Design review of a minibinder against a Georgenia protein

The target is the Activator of Hsp90 ATPase-like protein from Georgenia.

Target sequence: MGIRGQEQQVGDERLEAATGRSRAAWYTLLDDAGAREWDHARIARWLGGEHDVDAWWAQSVTVGYEQARGLRLPGQSSLGHFEAGVTRTLHATAEQVWPYLGEEDLRSDWLDVDWPLVGATEPRSLRLRGDDGSRVSVLLQAVPPGRDGRAKVRVAVQHTRLPGADAVAETKEFWRACLDRLAAAVGSGS

Starting binder sequence: RRGEPFTPEERAELFRAFEGIEEGMRRAEEGSGNINPDDIELMWELDEYLPEELDEVMEEFYRQQ

Predicted structure:
Amino acid sequence: MGIRGQEQQVGDERLEAATGRSRAAWYTLLDDAGAREWDHARIARWLGGEHDVDAWWAQSVTVGYEQARGLRLPGQSSLGHFEAGVTRTLHATAEQVWPYLGEEDLRSDWLDVDWPLVGATEPRSLRLRGDDGSRVSVLLQAVPPGRDGRAKVRVAVQHTRLPGADAVAETKEFWRACLDRLAAAVGSGS
Amino acid sequence: RRGEPFTPEERAELFRAFEGIEEGMRRAEEGSGNINPDDIELMWELDEYLPEELDEVMEEFYRQQ
Repeated sequence: MGIRGQEQQVGDERLEAATGRSRAAWYTLLDDAGAREWDHARIARWLGGEHDVDAWWAQSVTVGYEQARGLRLPGQSSLGHFEAGVTRTLHATAEQVWPYLGEEDLRSDWLDVDWPLVGATEPRSLRLRGDDGSRVSVLLQAVPPGRDGRAKVRVAVQHTRLPGADAVAETKEFWRACLDRLAAAVGSGS
Repeated sequence: RRGEPFTPEERAELFRAFEGIEEGMRRAEEGSGNINPDDIELMWELDEYLPEELDEVMEEFYRQQ
């Protein structure tokens, strides 16, 4: 999931507020420093060490710079693997959602695959191995309730080690559909 | 390495990865960022190598939140 269109505008405004410079200004500074010749770690350290950029923003700027300069494809990790990330917020607690991740019968209501379970850390993380050797992480994060006082939990899917850039968009579409089904299943079973 | 417990440095790196994952999830909802796949890859590397230790470290991390 990249920053594009309206999401990119919001992210760019927050980046400038947090770091004191626009994304374009950071890229110009990096170019002037010779960062096209640097690896990921060196770019991130330069931002943090020379310009006091917070670690999270330093990673964000580094990834964006690499993509803007043809050093990284969209969805590509620093190790060259491709990934798709999708999130969905549900009106439920993590404890209410977890059975739909950890119990195979409930999981099959929204995720109909034969992917082996690799690990689970209740009520936080489910890890599955995909058909192609890819890695699937389903993560839960409790979120402060909105104005209506209802519990909220963020569900994030990170599907890493995809076979190539062309799989990223299809994988995101698949997971969006799955998370729609999860939201429906949790709502009807609670 | 024969499945020895993580060193203090390895545990600290993992804690930083979990912090990054948590922050990435918040920023993804705001539209201001995404989870860094490198943090996810670190979690998986440890899960393949020391799966029981990963569970222990994650539980400890969330206990301290």

All structures and changes in binding described here are predictions, not measurements.

1. The first design is p.Glu22Arg/p.Asp47Glu. Binder Glu22, in helix 1, hydrogen-bonds to target Gln141, while Asp47, in helix 2, forms a salt bridge with target Arg127. It ranks lower than the starting binder, which remains the working design. Glu47 keeps the bridge, but the binder shifts and Arg22 only grazes target Gln141 and Arg154. Losing the hydrogen bonds and placing a positive charge near Arg154 are the likelier causes.

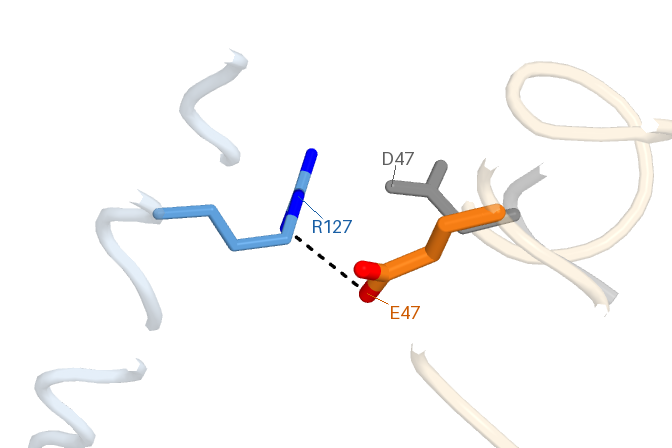
The p.Asp47Glu site with target Arg127, the old binder laid onto the new pose (old side chain gray, new orange, target blue). Only one of the repeated predictions is pictured each time, with dashes for its possible hydrogen bonds; the text goes by what most predictions agree on, which may be fewer bonds.

2. In p.Arg27Gly/p.Glu48Trp, the binder's helix 1 gives up an arginine lying against target Trp56 and Trp57, and helix 2 a glutamate paired with target Arg129 and Arg135. The result ranks lower. Neither new residue holds a steady contact, and the binder moves. Glycine has no side chain to cover the rings and tryptophan no charge to offer the arginines, so both may contribute.

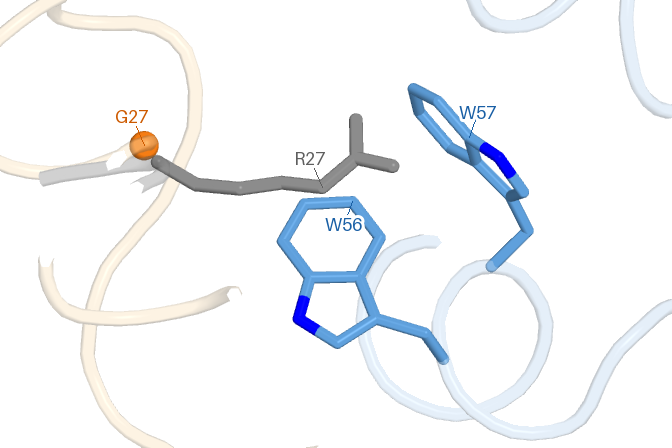
The p.Arg27Gly site with target Trp56 and Trp57.

3. The pair p.Glu22His/p.Glu29Leu alters the partner of target Gln141 along with binder loop residue Glu29, which hydrogen-bonds to target Thr89 and pairs with target Arg154. This design ranks far lower. No binding mode is predicted with confidence, so the new contacts are unknown; removing both acidic groups may leave this polar patch poorly matched.

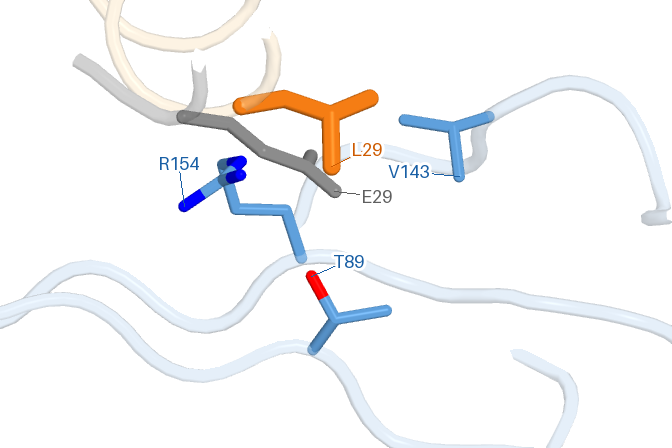
The p.Glu29Leu site with target Thr89, Val143 and Arg154.

4. Both substitutions in p.Glu41His/p.Glu48Leu fall in the binder's helix 2. Glu41 bridges to target Arg135 and Arg161 and hydrogen-bonds to Thr160, while Glu48 pairs with target Arg129 and Arg135. The design ranks far lower and cannot be placed reliably. The target's arginine cluster probably needs negative charge opposite it, though the share of each glutamate is unresolved.

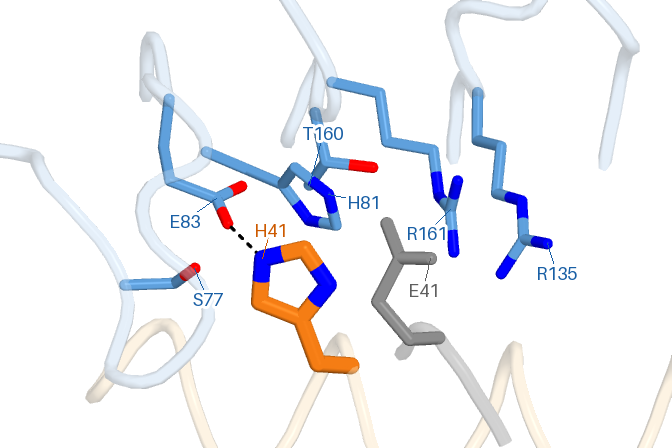
The p.Glu41His site with target residues including His81, Arg135, Thr160 and Arg161.

5. With p.Glu22Arg/p.Glu29Arg, the binder glutamates facing target Gln141, Thr89 and Arg154 both reverse charge. The design falls far below the working design. Its position on the target is uncertain, but repulsion between the new arginines and target Arg154 is a reasonable explanation.

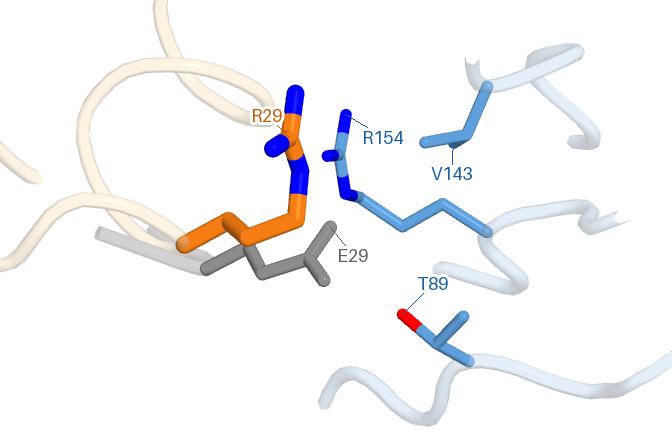
The p.Glu29Arg site, laid onto the earlier pose, with target Thr89, Val143 and Arg154.

6. Next is p.Arg26Glu/p.Ala28Phe. Binder Arg26, in helix 1, brushes target Gln141 and Arg154, and loop residue Ala28 just reaches target Thr87. This ranks lower. Glu26 stays marginal and Phe28 finds no lasting partner. The binder's Gly31 and Ile35 gain backbone hydrogen bonds to target Thr87 and Gln158, while its Glu29 leaves target Thr89 and Arg154. The loop may be settling less favorably, but these mixed changes give no clear cause.

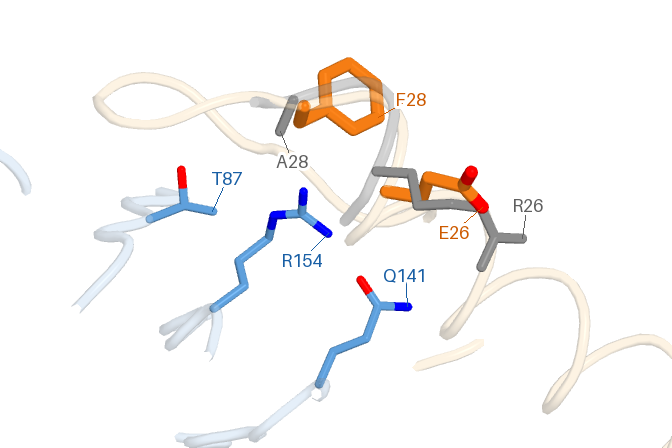
The p.Arg26Glu/p.Ala28Phe sites with target Thr87, Gln141 and Arg154.

7. The design p.Glu23Leu/p.Arg27Lys changes the binder's helix 1, where Glu23 rests on target Trp56 and Arg27 on both Trp56 and Trp57. It comes out lower. Neither replacement keeps a steady contact, the pose shifts, and binder Glu30 loses its salt bridge to target Arg14. Lysine preserves the charge but lacks arginine's flat guanidinium group, which may matter against aromatic rings; Leu23 could also be responsible.

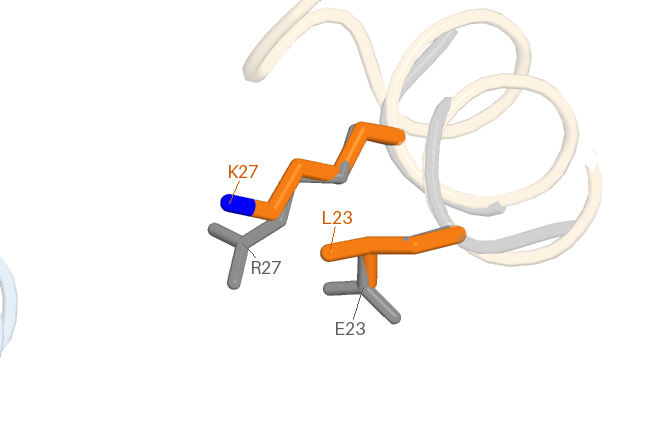
The p.Glu23Leu/p.Arg27Lys sites, the old binder laid onto the new pose, with no target residue close enough to draw.

8. In p.Met25Gln/p.Tyr62Phe, the substitutions lie in helices 1 and 3. Binder Met25 nestles against target Leu139, Gln141 and Ala156, with a backbone hydrogen bond to Arg154, and Tyr62 leans on target Arg124. The ranking is far lower, with no dependable pose. A polar amide probably suits the largely hydrophobic site of Met25 poorly, although the missing tyrosine hydroxyl cannot be excluded.

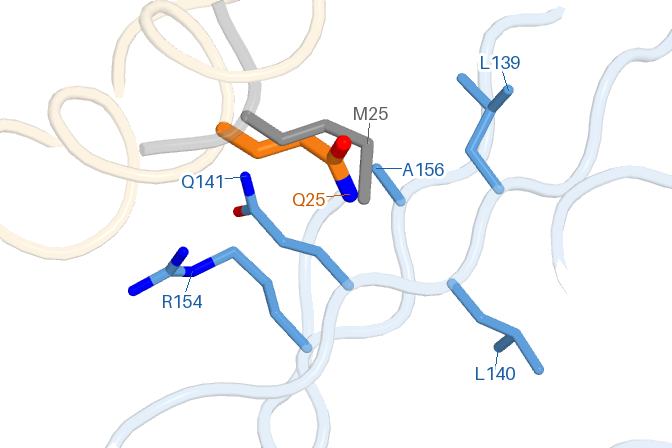
The p.Met25Gln site with target Leu139, Leu140, Gln141, Arg154 and Ala156.

9. The pair p.Met25Arg/p.Glu41Asp replaces the same methionine and shortens the binder acid that reaches target Arg135, Thr160 and Arg161. It ranks far lower, and the binding mode is again unresolved. Burying a charge against target Leu139 and Ala156 is likely costly, and aspartate may fall short of the arginines.

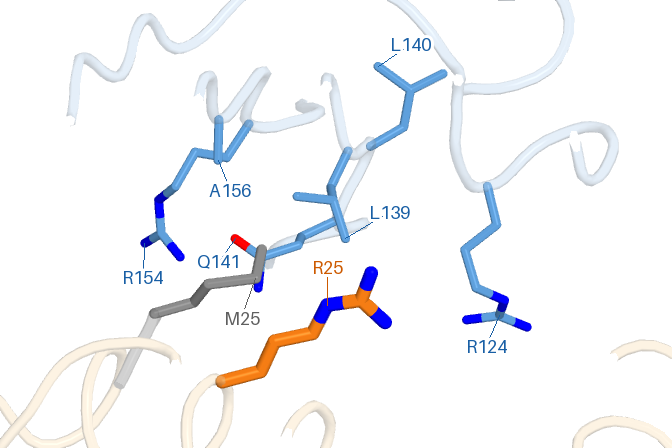
The p.Met25Arg site with target residues including Leu139, Gln141, Arg154 and Ala156.

10. The substitutions p.Arg26His/p.Glu29Leu affect binder Arg26, at the fringe of target Gln141 and Arg154, and Glu29, bonded to target Thr89 and Arg154. Together they rank far lower, leaving no trustworthy complex to inspect. Every design replacing Glu29 has now dropped sharply, which suggests that an acid is valuable here, though each also carries another substitution.

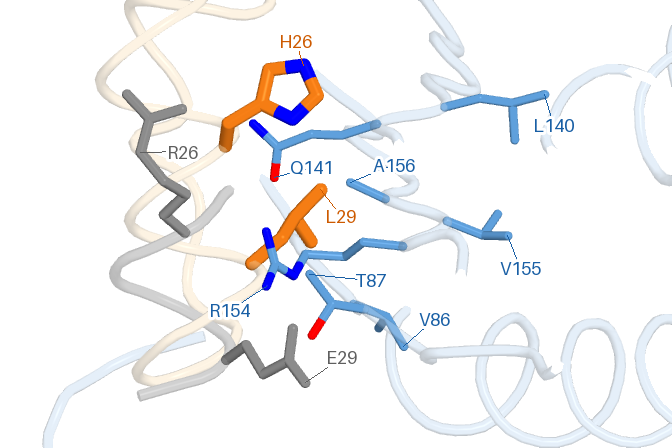
The p.Arg26His/p.Glu29Leu sites, laid onto the earlier pose, with target residues including Thr87, Gln141 and Arg154.

11. In p.Glu22Tyr/p.Met43Gln, an aromatic ring replaces the binder acid at target Gln141, and an amide replaces the helix 2 methionine lying along target Arg127. The design ranks far lower. Its placement is too uncertain to read contacts from. The loss of Glu22, shared with other lower-ranking designs, is a plausible cause, but Gln43 may add to it.

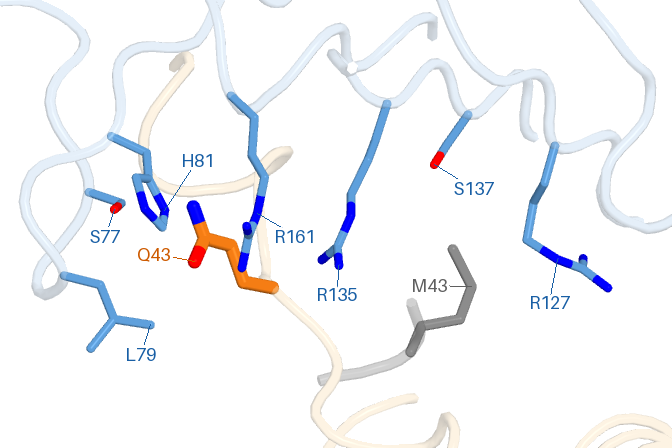
The p.Met43Gln site, laid onto the earlier pose, with target residues including Arg127, Arg135 and Ser137.

12. The design p.Asp47Glu/p.Leu54Phe centers on target Arg127, which forms a salt bridge with binder Asp47 and is lightly touched by Leu54 of helix 3. It ranks higher and becomes the working design. Glu47 retains the bridge, and Phe54 still only skims Arg127. Binder Met25 gains packing against target Arg154, while Met43 loses its contact with Arg127. Those same shifts accompany Glu47 in design 1, so they explain little. The larger ring might improve packing within the binder.

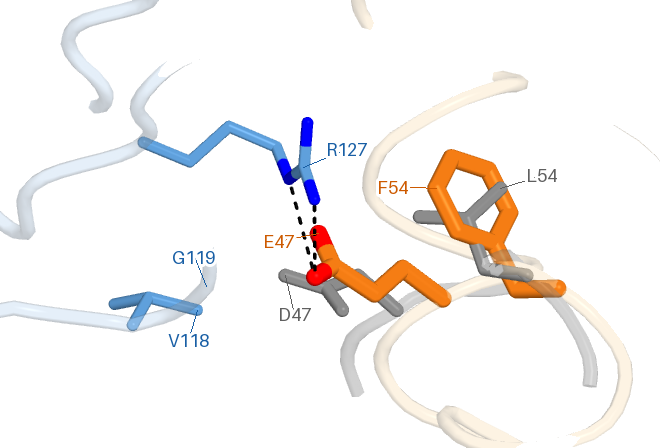
The p.Asp47Glu/p.Leu54Phe sites with target Val118, Gly119 and Arg127.

13. On that background comes p.Ser32Asp/p.Glu47Val. Binder loop residue Ser32 has only glancing contact with target Gly11, Arg14, Trp56 and Trp57, while Glu47 holds the bridge to target Arg127. The design ranks higher, and both substitutions are carried forward with Phe54. Asp32 forms a salt bridge with target Arg176, despite lying near the like-charged target Glu7, and Val47 hardly reaches Arg127. Binder Ala28 and Glu30 settle against target Thr87 and Arg88, while Glu29 releases target Thr89 and Arg154. The new loop anchoring plausibly outweighs the lost bridges, neither of which appears indispensable.

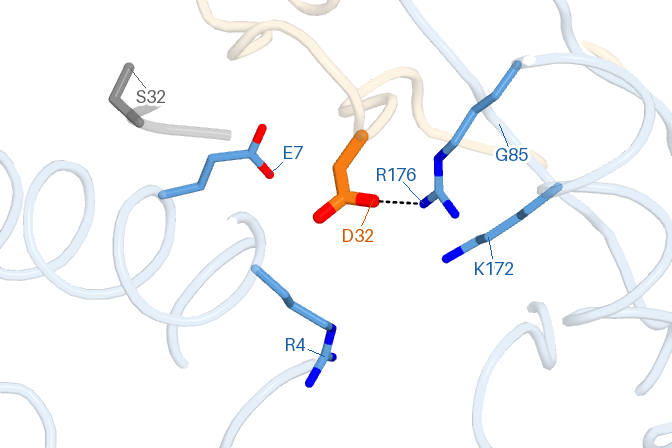
The p.Ser32Asp site, the old binder laid onto the new pose, with target residues including Glu7, Lys172 and Arg176.

14. The pair p.Glu30Asp/p.Glu59Arg shortens one binder acid and reverses the charge of another. Glu30, in the loop, lies against target Arg88 and Thr89 and hydrogen-bonds to the Thr89 backbone; Glu59, in helix 3, scarcely meets target Thr121. This ranks higher and takes over as the working design. Asp30 keeps those contacts and adds a hydrogen bond to the Thr89 side chain, while Arg59 packs against Thr121. Binder Arg26 gains a backbone hydrogen bond to target Arg154 as Met25 stops packing there, and binder Arg27 gains contact with target Trp57. A closer fit at either substituted site could account for the rise.

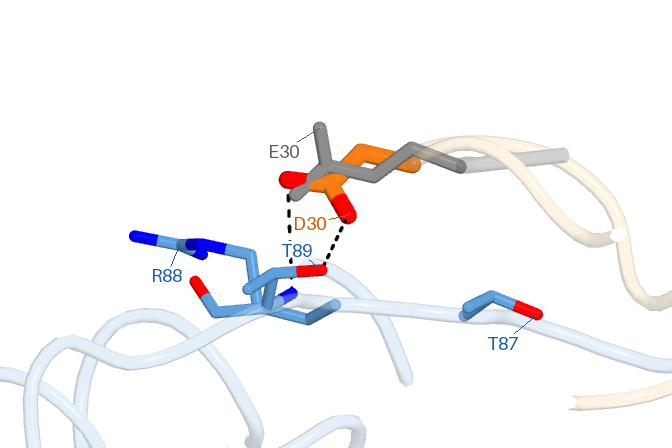
The p.Glu30Asp site with target Thr87, Arg88 and Thr89.

15. In p.Gly33Pro/p.Asp55Glu, proline replaces a binder loop glycine whose backbone hydrogen-bonds to that of target Gly85. Asp55 of helix 3, bonded to target Thr121 and Arg127, grows by a carbon. The design ranks far lower, has no reliable pose, and is not kept. Proline lacks an amide hydrogen and restricts the backbone, so it may disrupt the loop's pairing with the target strand; the longer acid may also fit poorly.

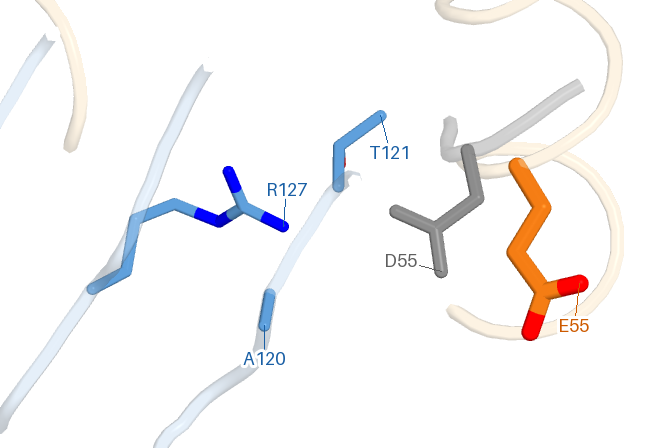
The p.Asp55Glu site, laid onto the earlier pose, with target Ala120, Thr121 and Arg127.

Design 14 is the best overall, ranking far higher than the start with a confidently predicted interface. Relative to the starting binder, it carries p.Glu30Asp/p.Ser32Asp/p.Asp47Val/p.Leu54Phe/p.Glu59Arg.

Final binder sequence: RRGEPFTPEERAELFRAFEGIEEGMRRAEDGDGNINPDDIELMWELVEYLPEEFDEVMREFYRQQ

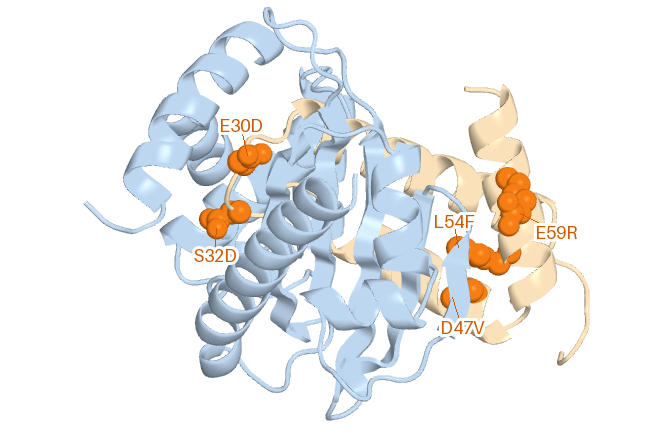
The final complex, with the target pale blue, the binder pale orange and side chains that differ from the start as orange spheres.

The predictions favor a binder that meets this target's basic residues with well-placed acids, although paired substitutions leave each position's contribution uncertain. In helix 2, that means Glu41 and Glu48 facing the cluster around target Arg135. In the final model's loop, Glu29 pairs with target Arg14, Asp30 hydrogen-bonds to target Thr89, and Asp32 bridges to target Lys172 and Arg176. Binder Gly31 and Gly33 pair with the target backbone at Thr87 and Gly85.

In helix 1, the predictions favor hydrophobic Met25 against target Leu139 and Ala156, Glu22 at target Gln141, and Glu23 and Arg27 at the target's Trp56 and Trp57 patch. Around target Arg127, binder Met43, Val47 and Phe54 provide nonpolar packing while Asp55 supplies the charge, so position 47 need not be acidic. Nearby, binder Arg59 rests on target Thr121, and Trp44, never substituted, lies against target Val118, Arg127, Arg135 and Val136. The rankings argue against polar or charged residues at binder position 25, removing the acids at 22, 29, 41 or 48, replacing Arg27, and putting proline where the loop pairs with the target's strand.